Interviewer: The target is the F0F1 ATP synthase subunit alpha from Gammaproteobacteria, represented by this sequence: MTELLKQKQYAPMSVAQQGLVLFAAERGYLEDVELAKIGSFEAALLAYVDRDHAPLMQEINQTGGYNDEIEGKLKAILDSFKATQSW

The starting design is an 84-residue minibinder: MPAIFALATKLNKIQGQVEERDREKARSQWTFMLKRGKVSKKEKKRILSDNRKIFDKNGVKEKDYKDAIDALERLIDSVMEAQN

In silico complex, binder last:
């Protein structure tokens, strides 16, 4: 019981979460983010997608997340996220 | 893109055996490589060696981390191909 609550704060990233963060780095979405702020960027991005794009995150976790359709959706999500936020 | 998710999938299987501090260090290294978009052959060898050492330090047996190291190598190779 208590361990589950602790793990929610420091839980290992899911496949979808880790893939999204690495994808953001690969595709240049972190270029204009200060090094000190990368952690905050990642946290905000993950909160956003887990809140507003949970079905996609579940699909990526179930399928391994590597086809053209999913890539296009991740690009759209990152473009939208950065368009609505200052980093 | 397949290399990123292949690595994420293989890491997910063993990340519970690796201390959070060591996982964060490893991810920062790969994130920096991906953000930079360049990696030399010397850096490739160092990254692979460093990640094996992290797994060894945390008691992960080679048979259990081999697939993650292979996926990391494919990710590094994809960066090297793209930088040309």
């Amino acid at each position: 019981m208590t361990e589950l609550l602790k793990q929610k704060q420091y839980a290992p990233m899911s496949v979808a979460q880790q893939g999204l963060v690495l994808f953001a780095a690969e595709r240049g979405y972190l270029e204009d983010v200060e090094l000190a702020k990368i952690g905050s960027f990642e946290a905000a991005l993950l909160a956003y997608v887990d809140r507003d794009h949970a079905p996609l995150m579940q699909e990526i976790n179930q399928t391994g997340g590597y086809n053209d359709e999913i890539e296009g959706k991740l690009k759209a999500i990152l473009d939208s996220f950065k368009a609505t936020q200052s980093w | 893109m397949p290399a990123i998710f292949a690595l994420a999938t293989k890491l997910n299987k063993i990340q519970g055996q690796v201390e959070e501090r060591d996982r964060e260090k490893a991810r920062s290294q790969w994130t920096f490589m991906l953000k930079r978009g360049k990696v030399s052959k010397k850096e490739k060898k160092r990254i692979l060696s460093d990640n094996r050492k992290i797994f060894d330090k945390n008691g992960v047996k080679e048979k259990d981390y081999k697939d993650a190291i292979d996926a990391l190598e494919r990710l590094i190779d994809s960066v090297m191909e793209a930088q040309n």

Where do they meet?

Designer: The binder's first two helices lie against a mostly helical surface. Helix 1 covers target V15, G19 and L22 and reaches I60, Y66 and L74. Helix 2 runs from the target's Y10 to M13 loop across to L30 and I38. Two acidic target residues, E26 and E42, also take part. All structures and effects on binding here are computed, not measured.

Interviewer: Each step modifies the best design so far, the incumbent. What does R to L at position 27 do?

Designer: Predicted binding is about the same, so the incumbent stays. Binder R27, in helix 2, rests on target M13 and forms a salt bridge with E42. Leucine keeps M13 and trades the bridge for nonpolar contact with target L22, which may offset the loss.

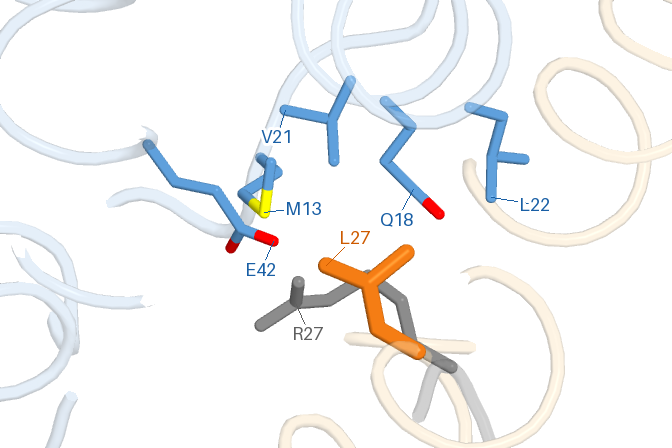
R to L at binder position 27, with the old side chain gray, the new one orange, and target residues including M13, L22 and E42 blue. Dashes in these pictures mark polar contacts in a single prediction; the discussion ignores those that don't recur across predictions.

Interviewer: And Q to V at position 15?

Designer: That variant is predicted to bind far worse. Binder Q15, in helix 1, lies against target P12 and hydrogen bonds to the M13 backbone. With valine, the binder cannot be placed reliably, so there are no new contacts to compare. A beta-branched side chain may suit this helical position poorly.

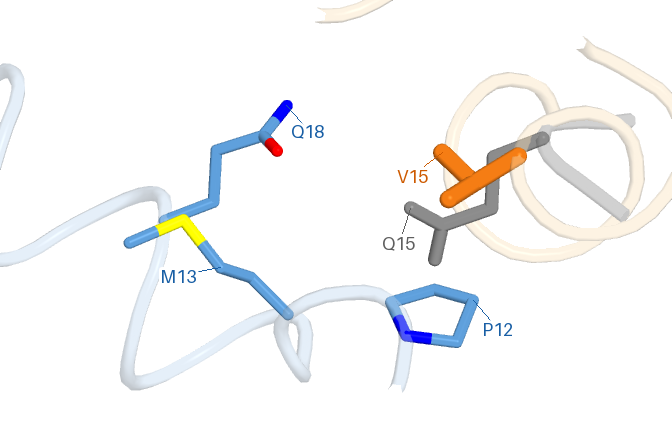
Q to V at binder position 15, overlaid on the earlier design's pose beside target P12, M13 and Q18.

Interviewer: What about P to N at position 2 with Q to G at position 15?

Designer: The predicted effect is neutral. Position 2 loses most of its contact with target Y66, as does position 15 with P12. However, binder N12 picks up a hydrogen bond to the target M13 backbone, perhaps standing in for the one glutamine supplied.

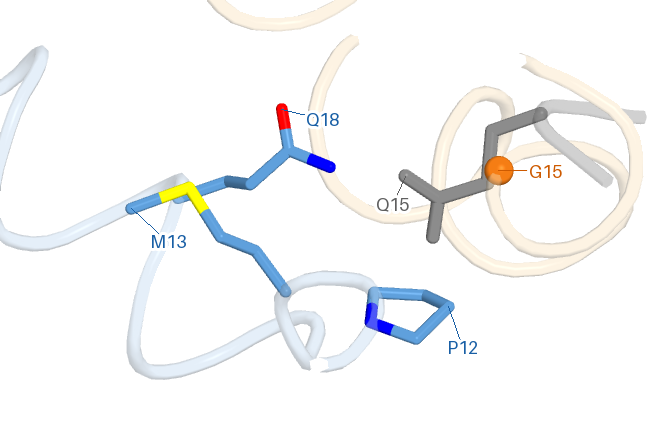
Q to G at binder position 15, near target P12, M13 and Q18.

Interviewer: How does M to S at position 1 fare?

Designer: It is predicted to bind far better and becomes the incumbent. Methionine, at the binder's N-terminus, leans on target F23 and E71. Serine instead hydrogen bonds to target E26 through both its side chain and its backbone, and binder W30 gains contact with target L22. A small hydroxyl beside a backbone donor suits a carboxylate, which plausibly anchors this end of the chain.

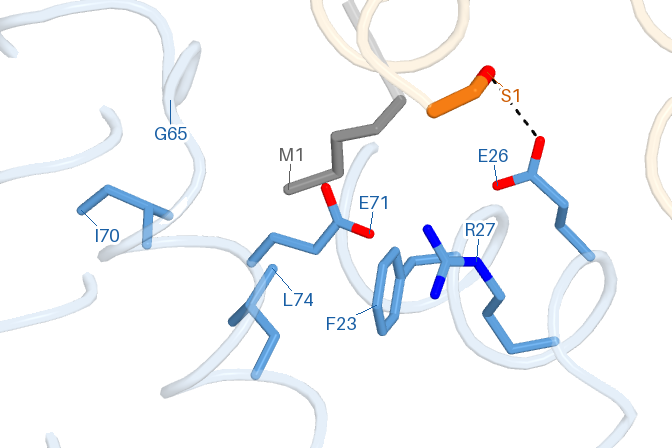
M to S at binder position 1, among target residues including F23, E26 and E71.

Interviewer: What comes of E to R at position 24 with F to L at position 32?

Designer: The pair is predicted to improve binding, and both substitutions carry forward. The contacts don't explain why. Both sit in helix 2, where position 24 has no consistent target partner and position 32 only grazes target L35, before and after. Neither can be credited alone.

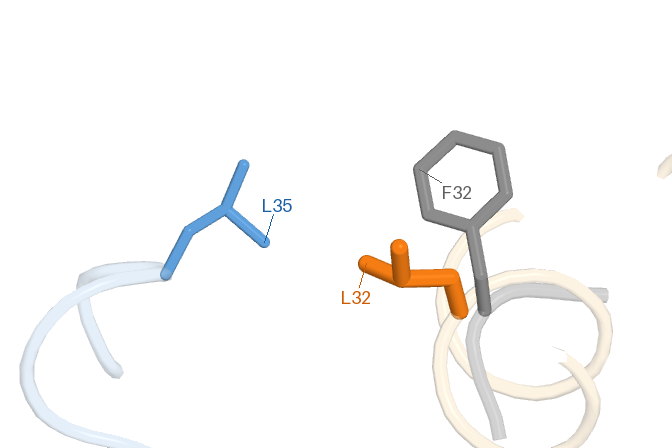
F to L at binder position 32, beside target L35.

Interviewer: Take P to N at position 2 with R to Y at position 27.

Designer: The predicted effect is negative, so neither is kept. Tyrosine spreads over target M13, Q18, V21 and L22 and hydrogen bonds to the Q18 backbone, but the salt bridge to E42 goes. Asparagine loosens the contact with target Y66, and binder A8 loses target Q18. Those losses may outweigh the added packing, though this step cannot separate the two substitutions.

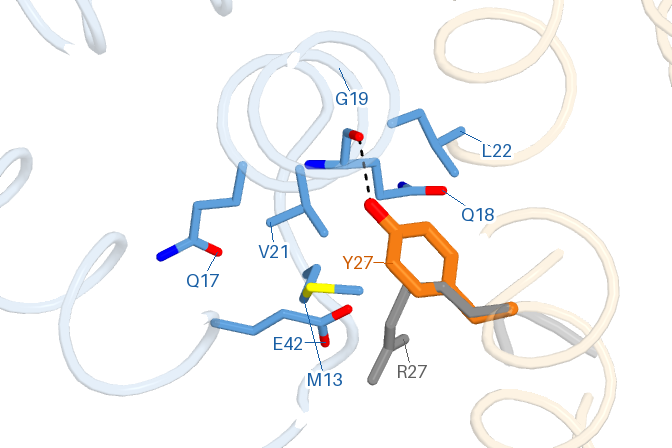
R to Y at binder position 27, with target residues including M13, Q18, V21, L22 and E42.

Interviewer: And Q to N at position 15 with T to I at position 31?

Designer: Binding is predicted to stay about level. Asparagine preserves the contact with target P12. In helix 2, threonine only brushes target L22, A25, L30, I38 and E42, whereas isoleucine settles against V21 and I38. The incumbent is unchanged.

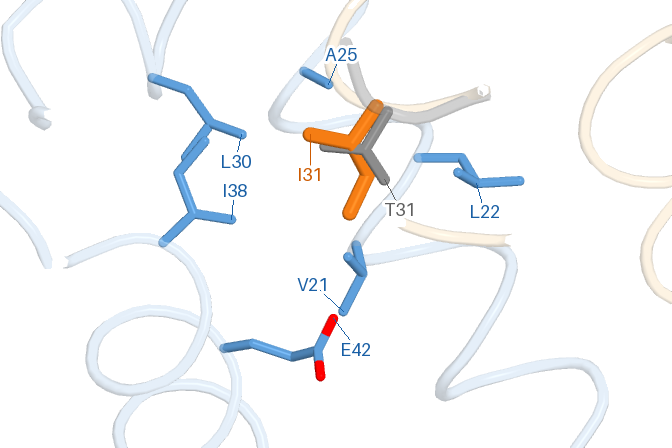
T to I at binder position 31, facing target residues including V21 and I38.

Interviewer: What does T to I at position 31 do alone?

Designer: Again, there is no appreciable predicted change. Isoleucine makes the same nonpolar contacts with target V21 and I38, so closer packing here apparently adds little. Comparing the two steps also suggests that asparagine is tolerated at binder position 15.

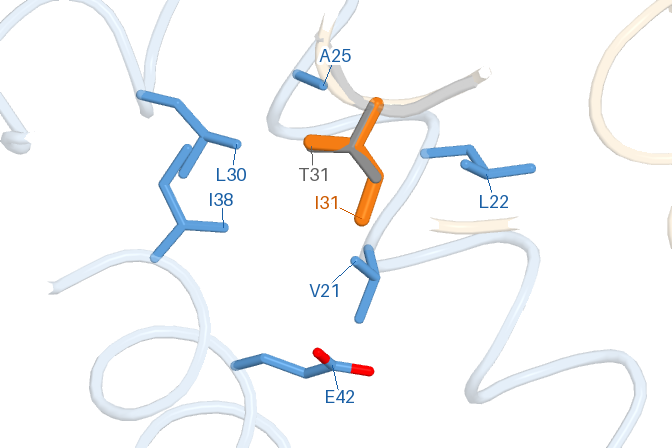
T to I at binder position 31, with target V21, L22, A25, L30, I38 and E42.

Interviewer: How about E to N at position 20 with K to W at position 35?

Designer: Together they are predicted to impair binding greatly. Both are in helix 2. Asparagine sits more snugly on target Y10. Binder K35 lies across target L30, L35 and I38; tryptophan keeps L30 and I38 and adds a hydrogen bond to the L30 backbone, but loses L35. Binder W30 also leaves target L22. A rigid ring may fit less well than lysine's flexible chain, but either substitution could be responsible.

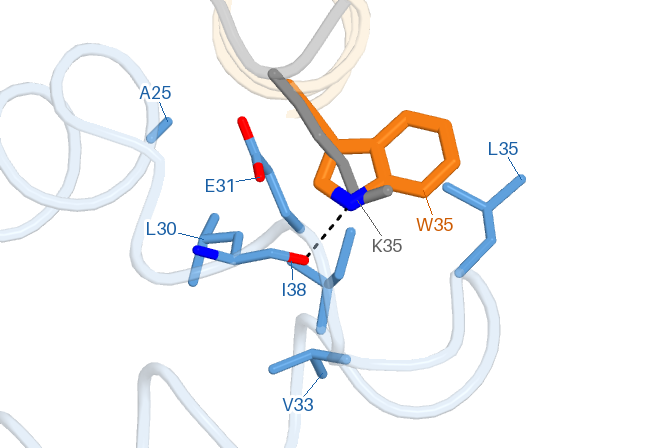
K to W at binder position 35, near target residues including L30, L35 and I38.

Interviewer: What happens with N to L at position 12 and L to R at position 34?

Designer: This design is predicted to bind far worse, and it has no dependable bound arrangement. In the incumbent, N12 in helix 1 touches target V15, while L34 in helix 2 covers target L22, A25 and E26. Putting a charge on that largely nonpolar patch could be costly even with E26 nearby, though the change at position 12 may matter too.

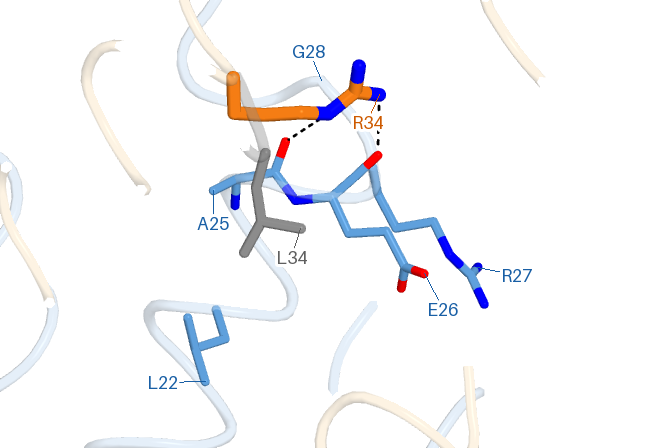
L to R at binder position 34, with target residues including L22, A25 and E26.

Interviewer: And T to S at position 9?

Designer: Predicted binding hardly moves. Either side chain, on helix 1, just skims target V15 and G64, so threonine's extra methyl group seems to contribute little.

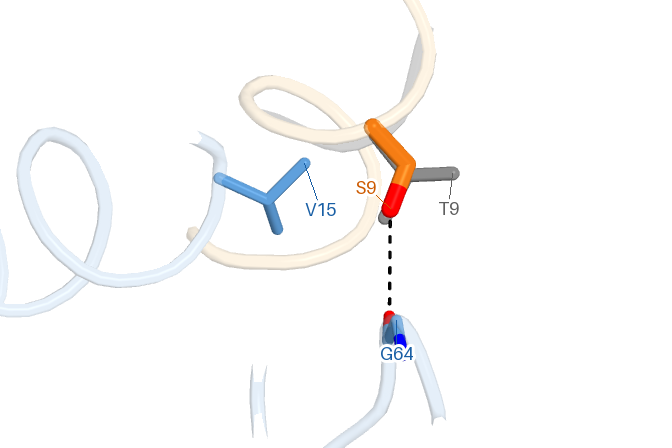
T to S at binder position 9, beside target V15 and G64.

Interviewer: What of D to E at position 67 with R to K at position 74?

Designer: The predicted effect is negligible, and the incumbent stands. Both substitutions preserve charge and lie in binder helix 4, with no lasting target contact before or after.

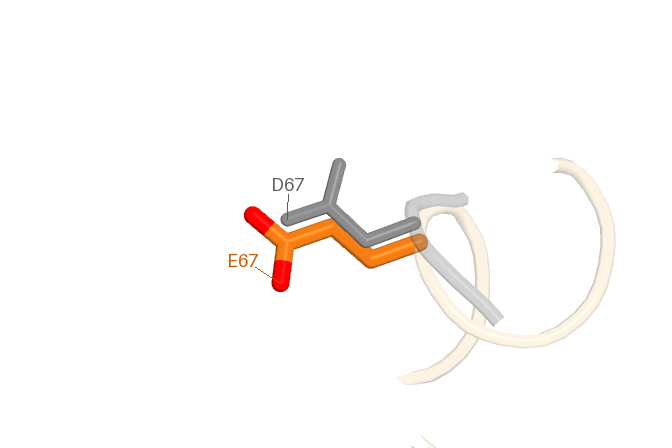
D to E at binder position 67, with no target residue close enough to draw.

Interviewer: How does L to F at position 7 turn out?

Designer: It is predicted to bind better, giving a new incumbent. Leucine, on helix 1, scarcely reaches target L22, whereas the larger phenylalanine rests against it. Binder L11 also gains contact with target Q18, while binder W30 gives up L22. The ring probably covers this hydrophobic spot more effectively.

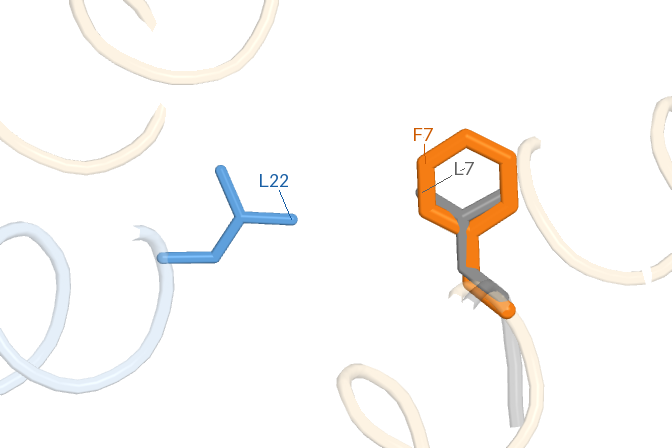
L to F at binder position 7, next to target L22.

Interviewer: What about S to E at position 1?

Designer: That is predicted to impair binding, so serine stays. Glutamate's backbone hydrogen bonds to target E26 and Y66, but serine's side-chain bond is gone and a negative charge now sits close to E26. The lost donor and the repulsion are likely causes.

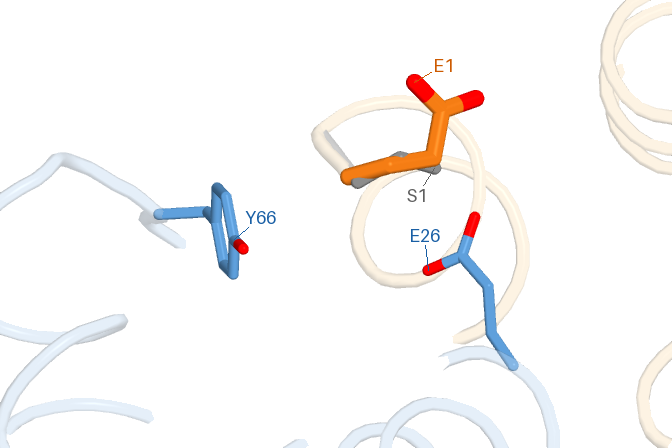
S to E at binder position 1, with target E26 and Y66.

Interviewer: And F to L at position 7 with Q to N at position 15?

Designer: The predicted effect is negative. Leucine again falls almost short of target L22, although binder W30 returns there, and asparagine keeps target P12. Since asparagine appears tolerated earlier and phenylalanine helps on its own, losing the ring is the likelier cause.

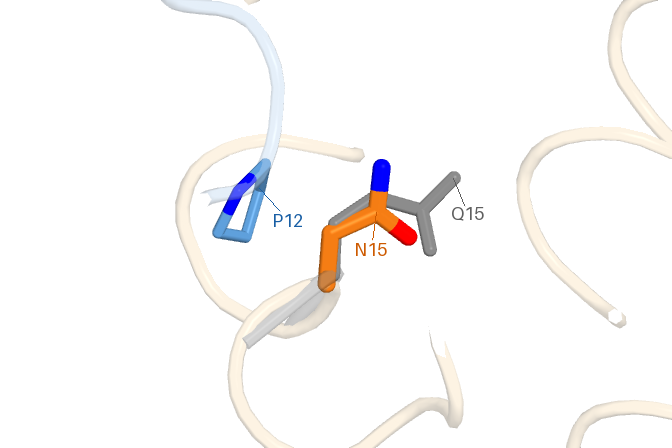
Q to N at binder position 15, beside target P12.

Interviewer: What does I to Q at position 4 do?

Designer: The variant is predicted to bind far worse. Binder I4, in helix 1, fits against target G19, L22 and E26, and glutamine keeps only the latter two. Glycine leaves a hollow on a helix surface, which a compact hydrophobic side chain probably fills better than a flexible polar one.

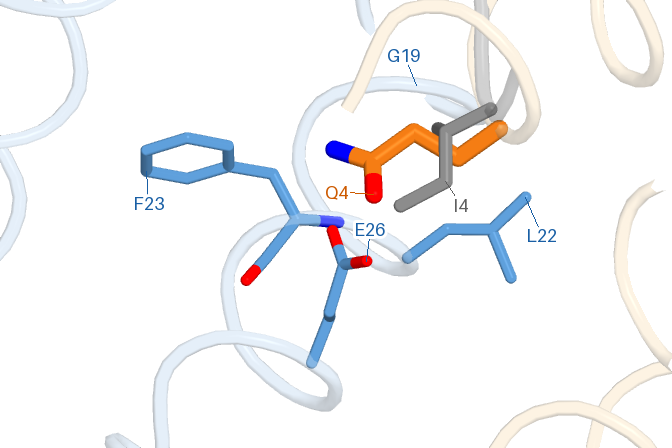
I to Q at binder position 4, with target G19, L22, F23 and E26.

Interviewer: Which design comes out best overall?

Designer: The one carrying M to S at position 1, L to F at position 7, E to R at position 24 and F to L at position 32. It is predicted to bind far better than the start, with a confidently modelled interface.

Its sequence is: SPAIFAFATKLNKIQGQVEERDRRKARSQWTLMLKRGKVSKKEKKRILSDNRKIFDKNGVKEKDYKDAIDALERLIDSVMEAQN

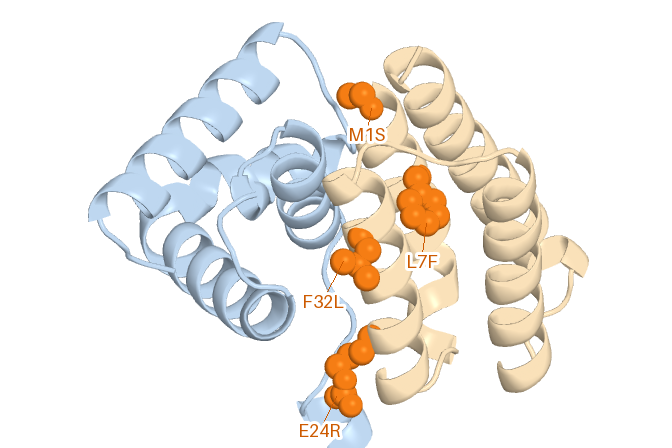
The whole final complex, with the target pale blue, the binder pale orange, and side chains that differ from the start as orange spheres.

Interviewer: So what does this target want from a binder?

Designer: The predictions favor a small hydrogen bond donor at binder position 1 for target E26, a hydrophobic side chain at 4 over target G19, and an aromatic ring at 7 on target L22. Binder F5 and A8 extend that nonpolar face, though no substitution tests them. Binder N12, E20, L34 and K35 look worth keeping, on the evidence of paired substitutions only.

There is more latitude at binder positions 9 and 31. Position 27 accepts arginine or leucine, and 15 appears to accept glutamine, asparagine or glycine. The predictions disfavor an acid at 1, a polar amide at 4 and valine at 15, and they caution against adding bulk along helix 2 simply to gain contacts.